Q: What chemical problem does this site pose for a binder?

A: The target is a winged helix-turn-helix domain-containing protein from uncultured Acetatifactor sp. The site mixes greasy methionine and phenylalanine side chains with polar and charged ones, so a binder must cover the former without stranding the latter. All structures and outcomes here are computed, not measured.

Q: The binder is a nanobody, and both chains are numbered sequentially.

Target: MSCWCVLKRNECSQNVYRMDNVAIHEKEHMVLLDGNPVELKPMEYSLLLMLVRHPNMVFSREQLLQEVWGDRYFGETRTVDNHIAILRKKLNWSEKIVTVHRVGYKLEVR

Starting binder: QVQLVETGGGLVQPGGSLRLSCTASGFTLSKHLTTWYRQAPGKQRELVAVIGSIYGTANYTDSVRGRFTISRDNTKNMVYLQMNSLKPEDTAVYYCNVGFHDSWGQGTQVTVSS

Structure prediction before any mutation:
């Protein structure tokens, strides 16, 4: 059972997001896969938080760039693609982070 | 001092409408992604709708798409959730929040009942 009590605080441990084998300890900025720490760079972590806070919601690449990197970031949307690829690989989430063709990305949660 | 206050809830019959308001003080709402959530008794808090920062792009969960509209009035520093075609399944306490805010407000109760 995925635990979404992570919306700031809850009974599942304060500020912990749980989804399948992944646990995100928000206060410690720590991500565990099958109980083992996974190293994420700051923007990889920020993108992960954006997705887990908004499950099943599709965001365009431009939206993700703006909301995660900020409105002053003039980089290319492929930065988002690269970070999504990294998250898929590091978390074994190739099927959980879904590409919605010609729209963007979502984190699919059942 | 940062505060978000939800208002506009009430009792309404199925098929009815309500408009919820989220009033921010201590910060500018348009600079942050603002999210409406809801929590029914005995259930986990769930996402409803999101309005993006500067450009105000809206996103919705599938269960409310086409019935709910999130919007923002920057002159009043408020975010709204217009809820149409309400169903008993929409009964919940509704909350608004922004990513940097660590706590939940009181919320506003929406009850859809015949």
């Amino acid at each position: 059972m995925s635990c979404w009590c992570v919306l700031k605080r809850n009974e599942c441990s304060q500020n912990v997001y749980r989804m399948d084998n992944v646990a995100i300890h928000e206060k410690e900025h720590m991500v565990l896969l099958d109980g083992n720490p996974v190293e994420l760079k700051p923007m990889e972590y920020s993108l992960l938080l954006m997705l887990v806070r908004h499950p099943n919601m599709v965001f365009s690449r431009e939206q993700l760039l703006q909301e995660v990197w900020g409105d002053r970031y003039f980089g290319e949307t492929r930065t988002v693609d690269n970070h999504i690829a990294i998250l898929r690989k590091k978390l074994n989430w190739s099927e959980k982070i879904v590409t919605v063709h010609r729209v963007g990305y979502k984190l699919e949660v059942r | 001092q940062v505060q978000l206050v939800e208002t506009g809830g009430g009792l309404v019959q199925p098929g009815g409408s309500l408009r919820l308001s989220c009033t921010a003080s201590g910060f500018t709402l348009s600079k942050h992604l603002t999210t409406w959530y809801r929590q029914a008794p005995g259930k986990q808090r769930e996402l409803v709708a999101v309005i993006g920062s500067i450009y105000g792009t809206a996103n919705y969960t599938d269960s409310v798409r086409g019935r709910f509209t999130i919007s923002r009035d920057n002159t009043k520093n408020m975010v709204y959730l217009q809820m149409n075609s309400l169903k008993p399944e929409d009964t919940a306490v509704y909350y608004c929040n922004v990513g940097f805010h660590d706590s939940w407000g009181q919320g506003t109760q929406v009850t859809v009942s015949s």

Each trial is compared with the template, the best design so far. Substitutions are the binder's, and their contact partners are the target's. First, does Ser53Pro+Tyr55Asn make the binder stick better?

A: No, predicted binding is far worse, with no reliable pose. In the template's CDR2, Ser53 hydrogen-bonds to the helical Glu67 through backbone and side chain, while Tyr55 rests against Gln66. Proline lacks both hydroxyl and backbone NH, a plausible cause, though neither substitution is isolated.

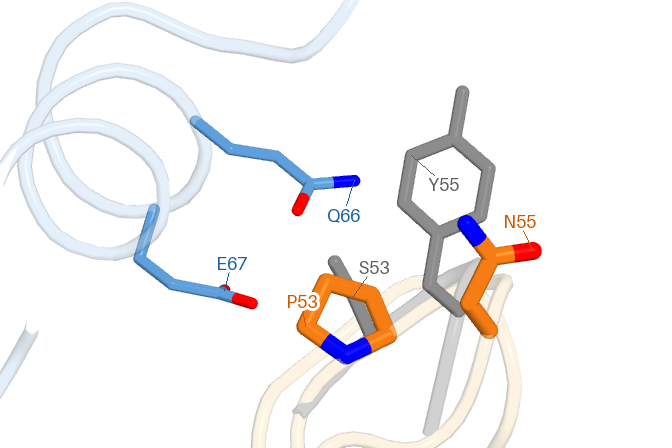
Ser53Pro+Tyr55Asn laid onto the template's pose near Gln66 and Glu67, with old side chains gray, new ones orange and target residues blue. Each close-up shows one of several predicted models, with close polar atoms joined by dashes; the discussion ignores those that don't recur across predictions.

Q: Is Val50Ile+Ser53Ala predicted to be the better binder?

A: No, it is predicted far worse and has no dependable placement. Val50, in CDR2, touches Met57 in a target loop. Isoleucine adds bulk there and alanine removes the hydroxyl facing Glu67; either could matter.

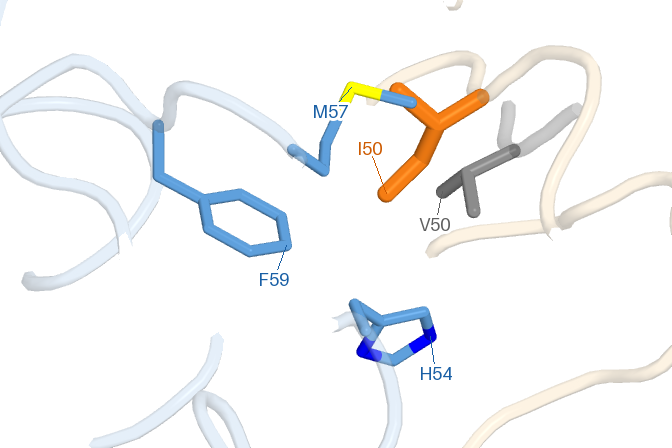
Val50Ile beside His54, Met57 and Phe59.

Q: Does Leu33Asn improve binding, or is it a liability?

A: It is a large predicted liability, leaving the pose uncertain. Leu33, in CDR1, nestles against Met50, His54 and Glu67. A polar amide probably covers that surface poorly.

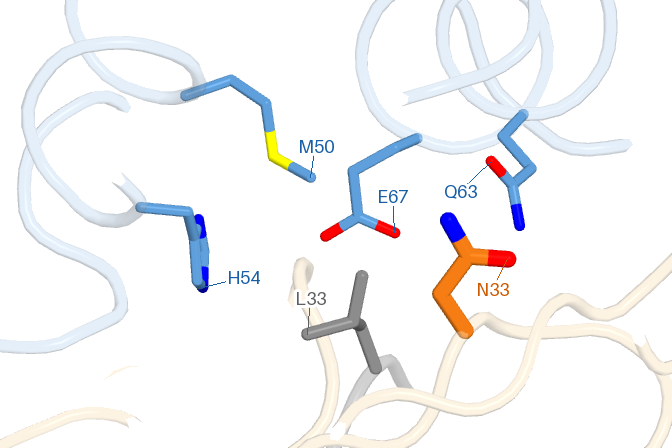
Leu33Asn among Met50, His54, Gln63 and Glu67.

Q: What does Tyr55Lys do to target engagement?

A: Stronger engagement is expected, and this becomes the template. The pose shifts, and lysine gives up tyrosine's contact with Gln66 without finding a steady partner. Positive charge may suit the acidic neighborhood, but the contacts do not explain the gain.

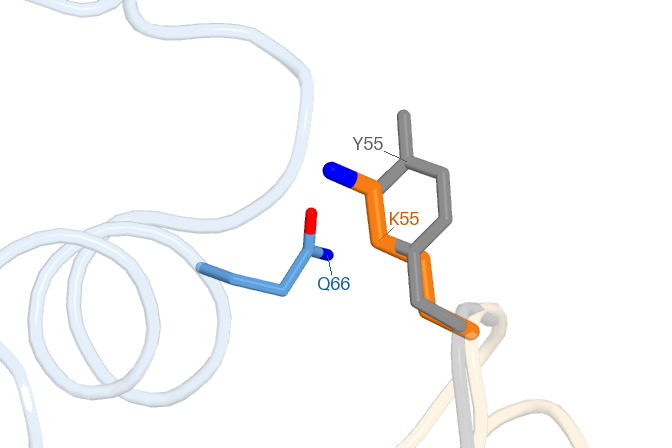
Tyr55Lys near Gln66.

Q: Does Leu33Ala+Ser53Asp gain or lose affinity?

A: It loses much predicted affinity, and no trustworthy pose emerges. Alanine shrinks the side chain covering Met50 and His54, while aspartate would put negative charge beside Glu67. Both could hurt.

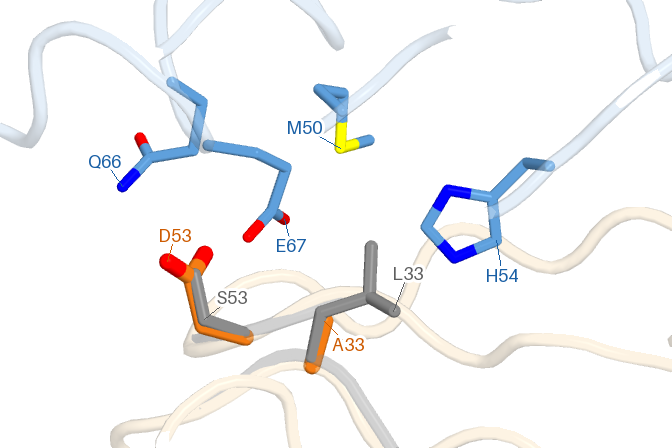
Leu33Ala+Ser53Asp laid onto the template's pose near Met50, His54, Gln66 and Glu67.

Q: Does Ser53Glu+Asn59Arg leave binding intact?

A: No, modelled binding is severely impaired and the placement unresolved. Asn59, in CDR2, lies against Met57 and Phe59 and hydrogen-bonds to Gln63 and the Val58 backbone. Arginine may be too long there, and glutamate may repel Glu67.

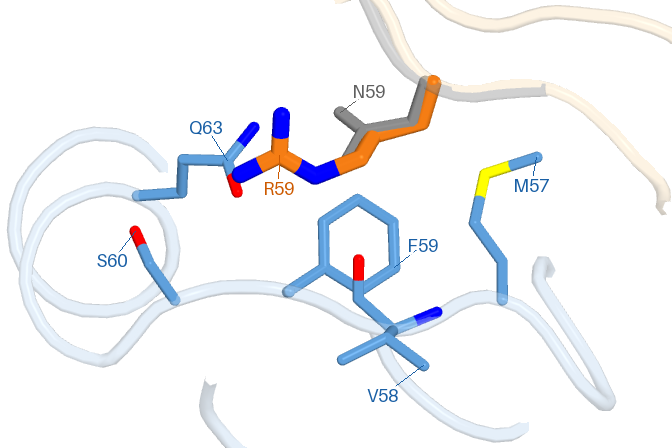
Asn59Arg laid onto the template's pose near Met57, Val58, Phe59 and Gln63.

Q: Does Asn59Ser make it stick better?

A: No, predicted binding falls sharply, with no settled pose. Serine can hydrogen-bond, but probably lacks the amide's reach toward Val58 and Gln63.

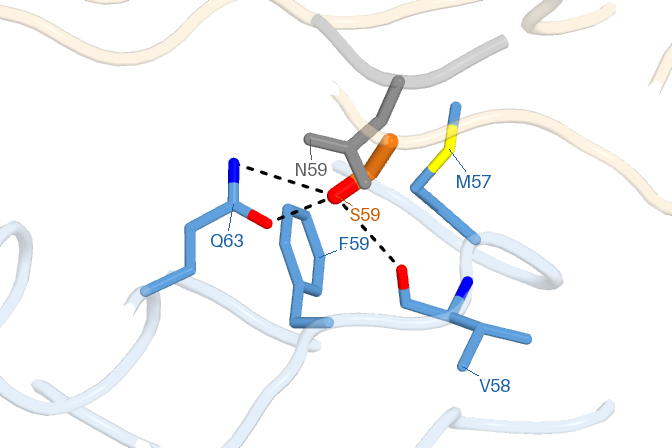
Asn59Ser beside Met57, Val58, Phe59 and Gln63.

Q: Is Ser53Gly predicted to bind better?

A: No, far worse, and its placement is unreliable. Glycine keeps the backbone NH but drops the hydroxyl and loosens the loop. This lone substitution suggests that serine's side chain matters at Glu67.

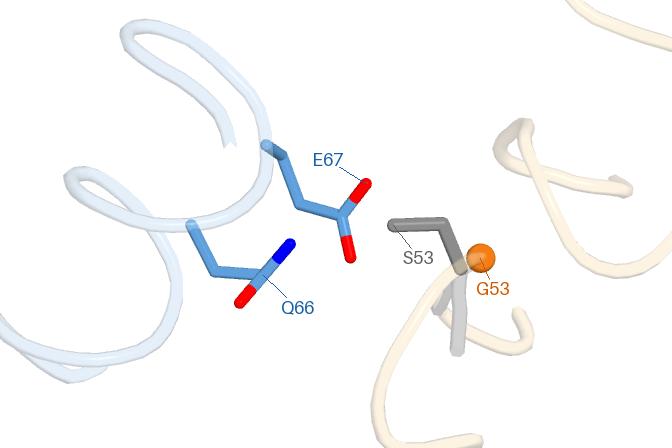
Ser53Gly laid onto the template's pose near Gln66 and Glu67.

Q: Is Gly99Arg+Ser103Thr an improvement or a liability?

A: Neither; it is predicted neutral, so the template stays. In CDR3, Gly99 only grazes Arg53. Arginine makes a backbone hydrogen bond to it but brings like charges together, perhaps cancelling the benefit. Position 103 has no lasting contact either way. The pose shifts, bringing framework Arg45 and Trp104 against the target's Leu7.

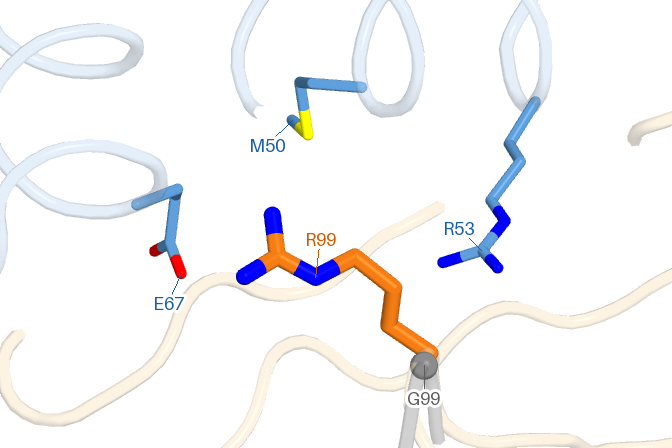
Gly99Arg near Met50, Arg53 and Glu67.

Q: What follows for engagement from Thr35His+Ser103Leu?

A: Probably much weaker engagement, as no credible pose is predicted. The template's Thr35, in CDR1, hydrogen-bonds to His54, whereas Ser103 has no steady partner. A histidine ring may crowd His54, but its effect is not separated from leucine's.

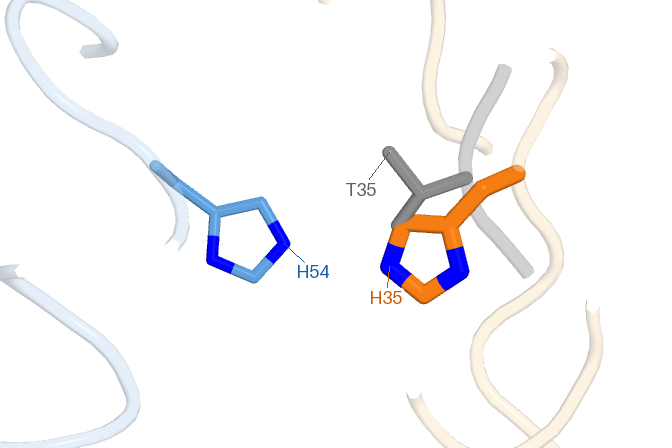
Thr35His beside His54.

Q: Does Asn59Asp gain or lose affinity?

A: Predicted affinity drops steeply, and the pose becomes doubtful. Aspartate matches asparagine's size but is charged and cannot donate a hydrogen bond to Val58's backbone carbonyl. Shape alone seems insufficient.

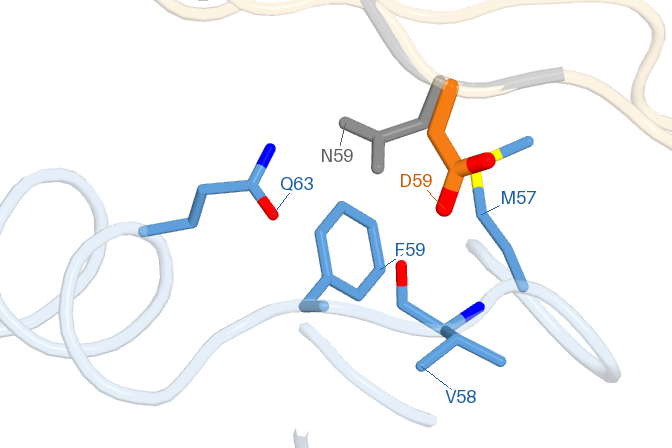
Asn59Asp laid onto the template's pose near Met57, Val58, Phe59 and Gln63.

Q: Does Thr57Tyr+Phe100His leave binding intact?

A: Yes, and predicted binding improves, making this the template. In CDR2, Thr57 touches Gln63; tyrosine also reaches Glu62 and hydrogen-bonds to it. In CDR3, Phe100 has no steady partner, whereas histidine lies against Arg53 and His54, hydrogen-bonding to the latter. Either polar ring could be responsible. As the pose shifts, the binder's Ile54 meets Asp71, Thr35 loses its bond to His54, and Val50 leaves Phe59.

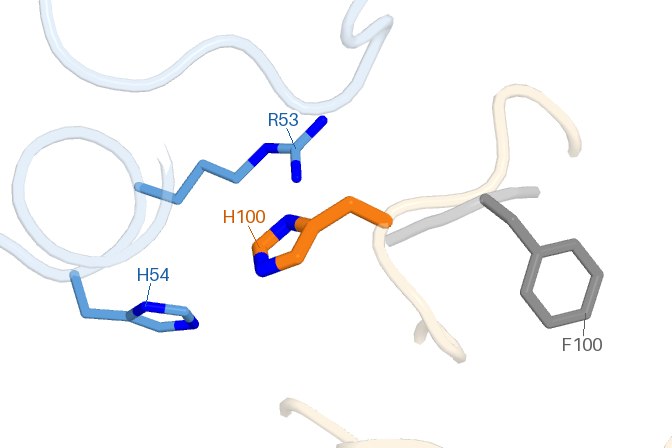
Phe100His near Arg53 and His54, with the old binder laid onto the new pose.

Q: Does Thr35Ser+Ser53Gly make it stick better?

A: No, predicted binding is worse. Position 35 merely brushes His54 with either residue. Glycine keeps the backbone bond to Glu67 but loses the side-chain one, and in the shifted pose His100 loses its bond to His54. This again suggests the Ser53 hydroxyl matters.

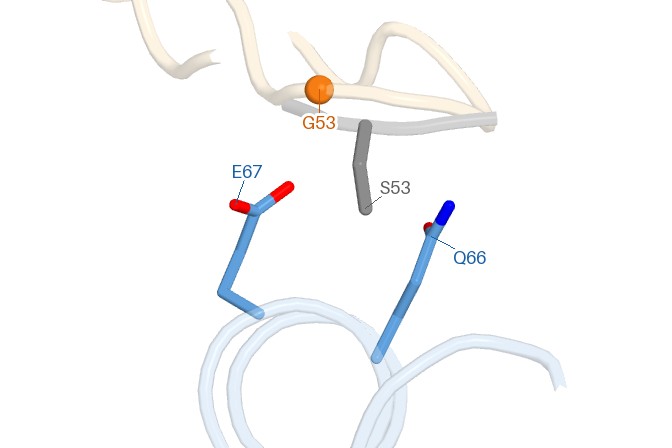
Ser53Gly beside Gln66 and Glu67.

Q: Is Tyr57Ile+His100Gly predicted to be the better binder?

A: No, far worse. Isoleucine touches Gln63 and makes a backbone hydrogen bond to it, but abandons Glu62. Glycine gives up histidine's hold on Arg53 and His54, and Asn59 parts from Phe59. Either substitution could carry the cost.

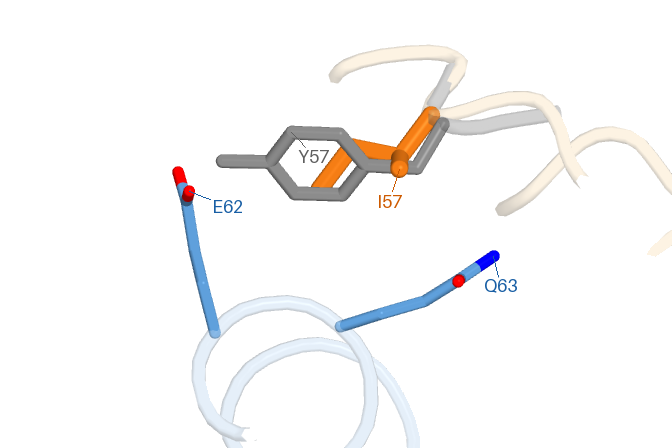
Tyr57Ile near Glu62 and Gln63.

Q: Does Val50Ile+Tyr57Leu help or harm?

A: Neither; predicted binding is comparable, and the template stands. Ile50 adds Phe59 to its Met57 contact, while Asn59 loses Phe59. Leu57 still touches Glu62 and Gln63, trading the Glu62 hydrogen bond for a backbone bond to Gln63. Tyrosine's hydroxyl therefore looks dispensable, at least alongside Ile50.

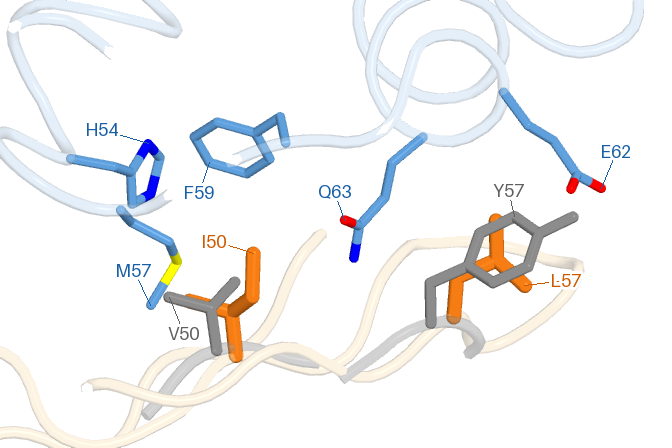
Val50Ile+Tyr57Leu among His54, Met57, Phe59, Glu62 and Gln63.

Q: How does Thr35Val+Asn59Thr affect engagement?

A: Much weaker engagement is expected, with no convincing pose. Thr35 only skims His54, whereas Asn59 touches Met57 and Phe59 and bonds to the Val58 backbone. Given the earlier single substitutions, losing the amide is the likelier cause.

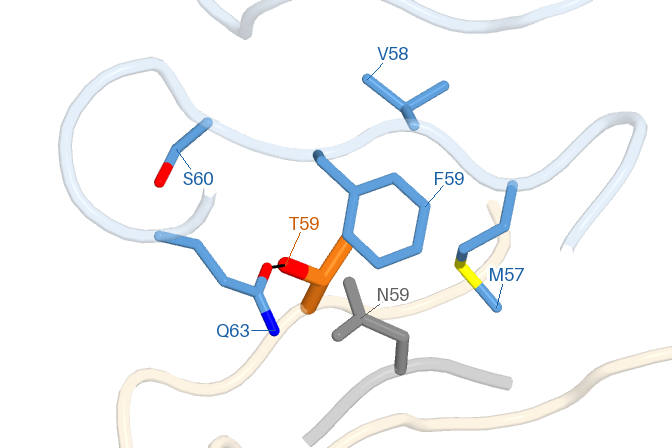
Asn59Thr near Met57, Val58, Phe59 and Gln63.

Q: Does Thr34Asn+Gly52Leu gain or lose affinity?

A: It gains predicted affinity and becomes the template. In CDR2, Gly52 scarcely reaches Glu67, while leucine fits against Phe59, Gln63 and Glu67. Position 34, in CDR1, has no steady contact before or after, so filling that space is the likelier explanation, though it is not isolated. The pose shifts: Val50 gains His54, the binder's Ile54 gains Gln66, and Asn59 loses Phe59.

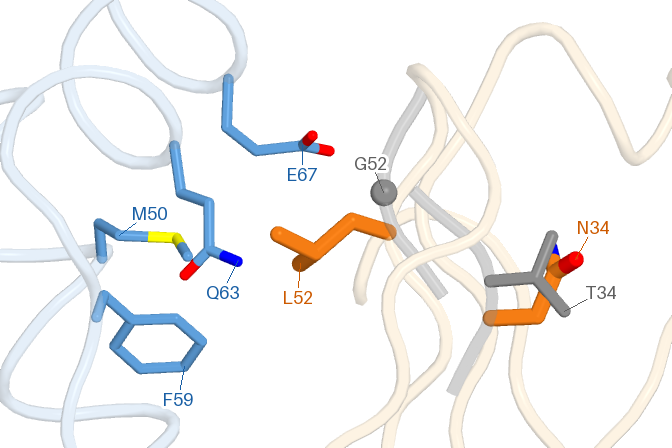
Thr34Asn+Gly52Leu, with Met50, Phe59, Gln63 and Glu67 drawn.

Q: Does His32Thr+His101Ser leave binding intact?

A: Yes, predicted binding is essentially untouched, and the template stays. Neither position, in CDR1 and CDR3 respectively, holds a lasting target contact before or after.

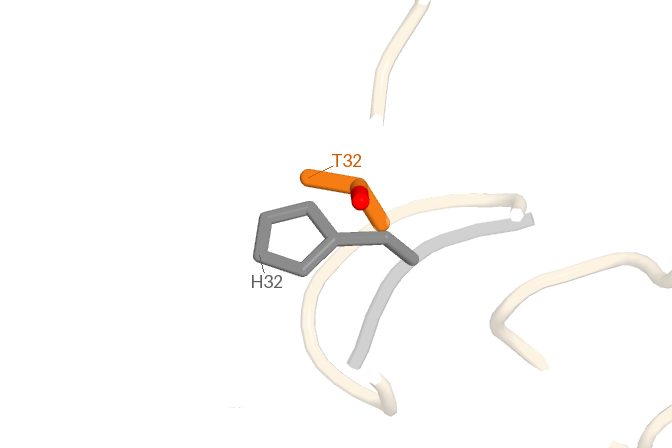
His32Thr, with no target residue close enough to draw.

Q: Which design is best overall?

A: The one carrying Thr34Asn+Gly52Leu+Tyr55Lys+Thr57Tyr+Phe100His. It is predicted to bind far better than the start, with a confidently modelled interface. Here Lys55 forms a salt bridge with Glu62, and Tyr57 rests against Gln63.

Final binder: QVQLVETGGGLVQPGGSLRLSCTASGFTLSKHLNTWYRQAPGKQRELVAVILSIKGYANYTDSVRGRFTISRDNTKNMVYLQMNSLKPEDTAVYYCNVGHHDSWGQGTQVTVSS

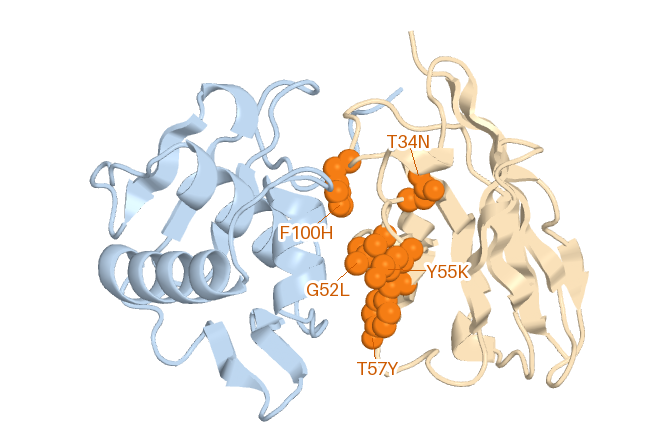
The final complex, with the target pale blue, the binder pale orange and side chains that differ from the start as orange spheres.

Q: What does this target want from a binder?

A: The predictions favor Ser53, with its hydroxyl and backbone bonding to Glu67, and Asn59, with a neutral amide at the Val58 backbone. They favor hydrophobic cover from the binder's Leu33, framework Leu47, Val50 and Leu52 across the target's His54, Met57, Phe59 and adjoining helix. Around this, they favor lysine at 55 near Glu62, tyrosine or perhaps leucine at 57 against Gln63, and histidine at 100 against Arg53 and His54, though the evidence for 52, 57 and 100 comes from paired substitutions. They disfavor replacing Ser53 or Asn59, making position 33 small or polar, and probably placing negative charge beside Glu67.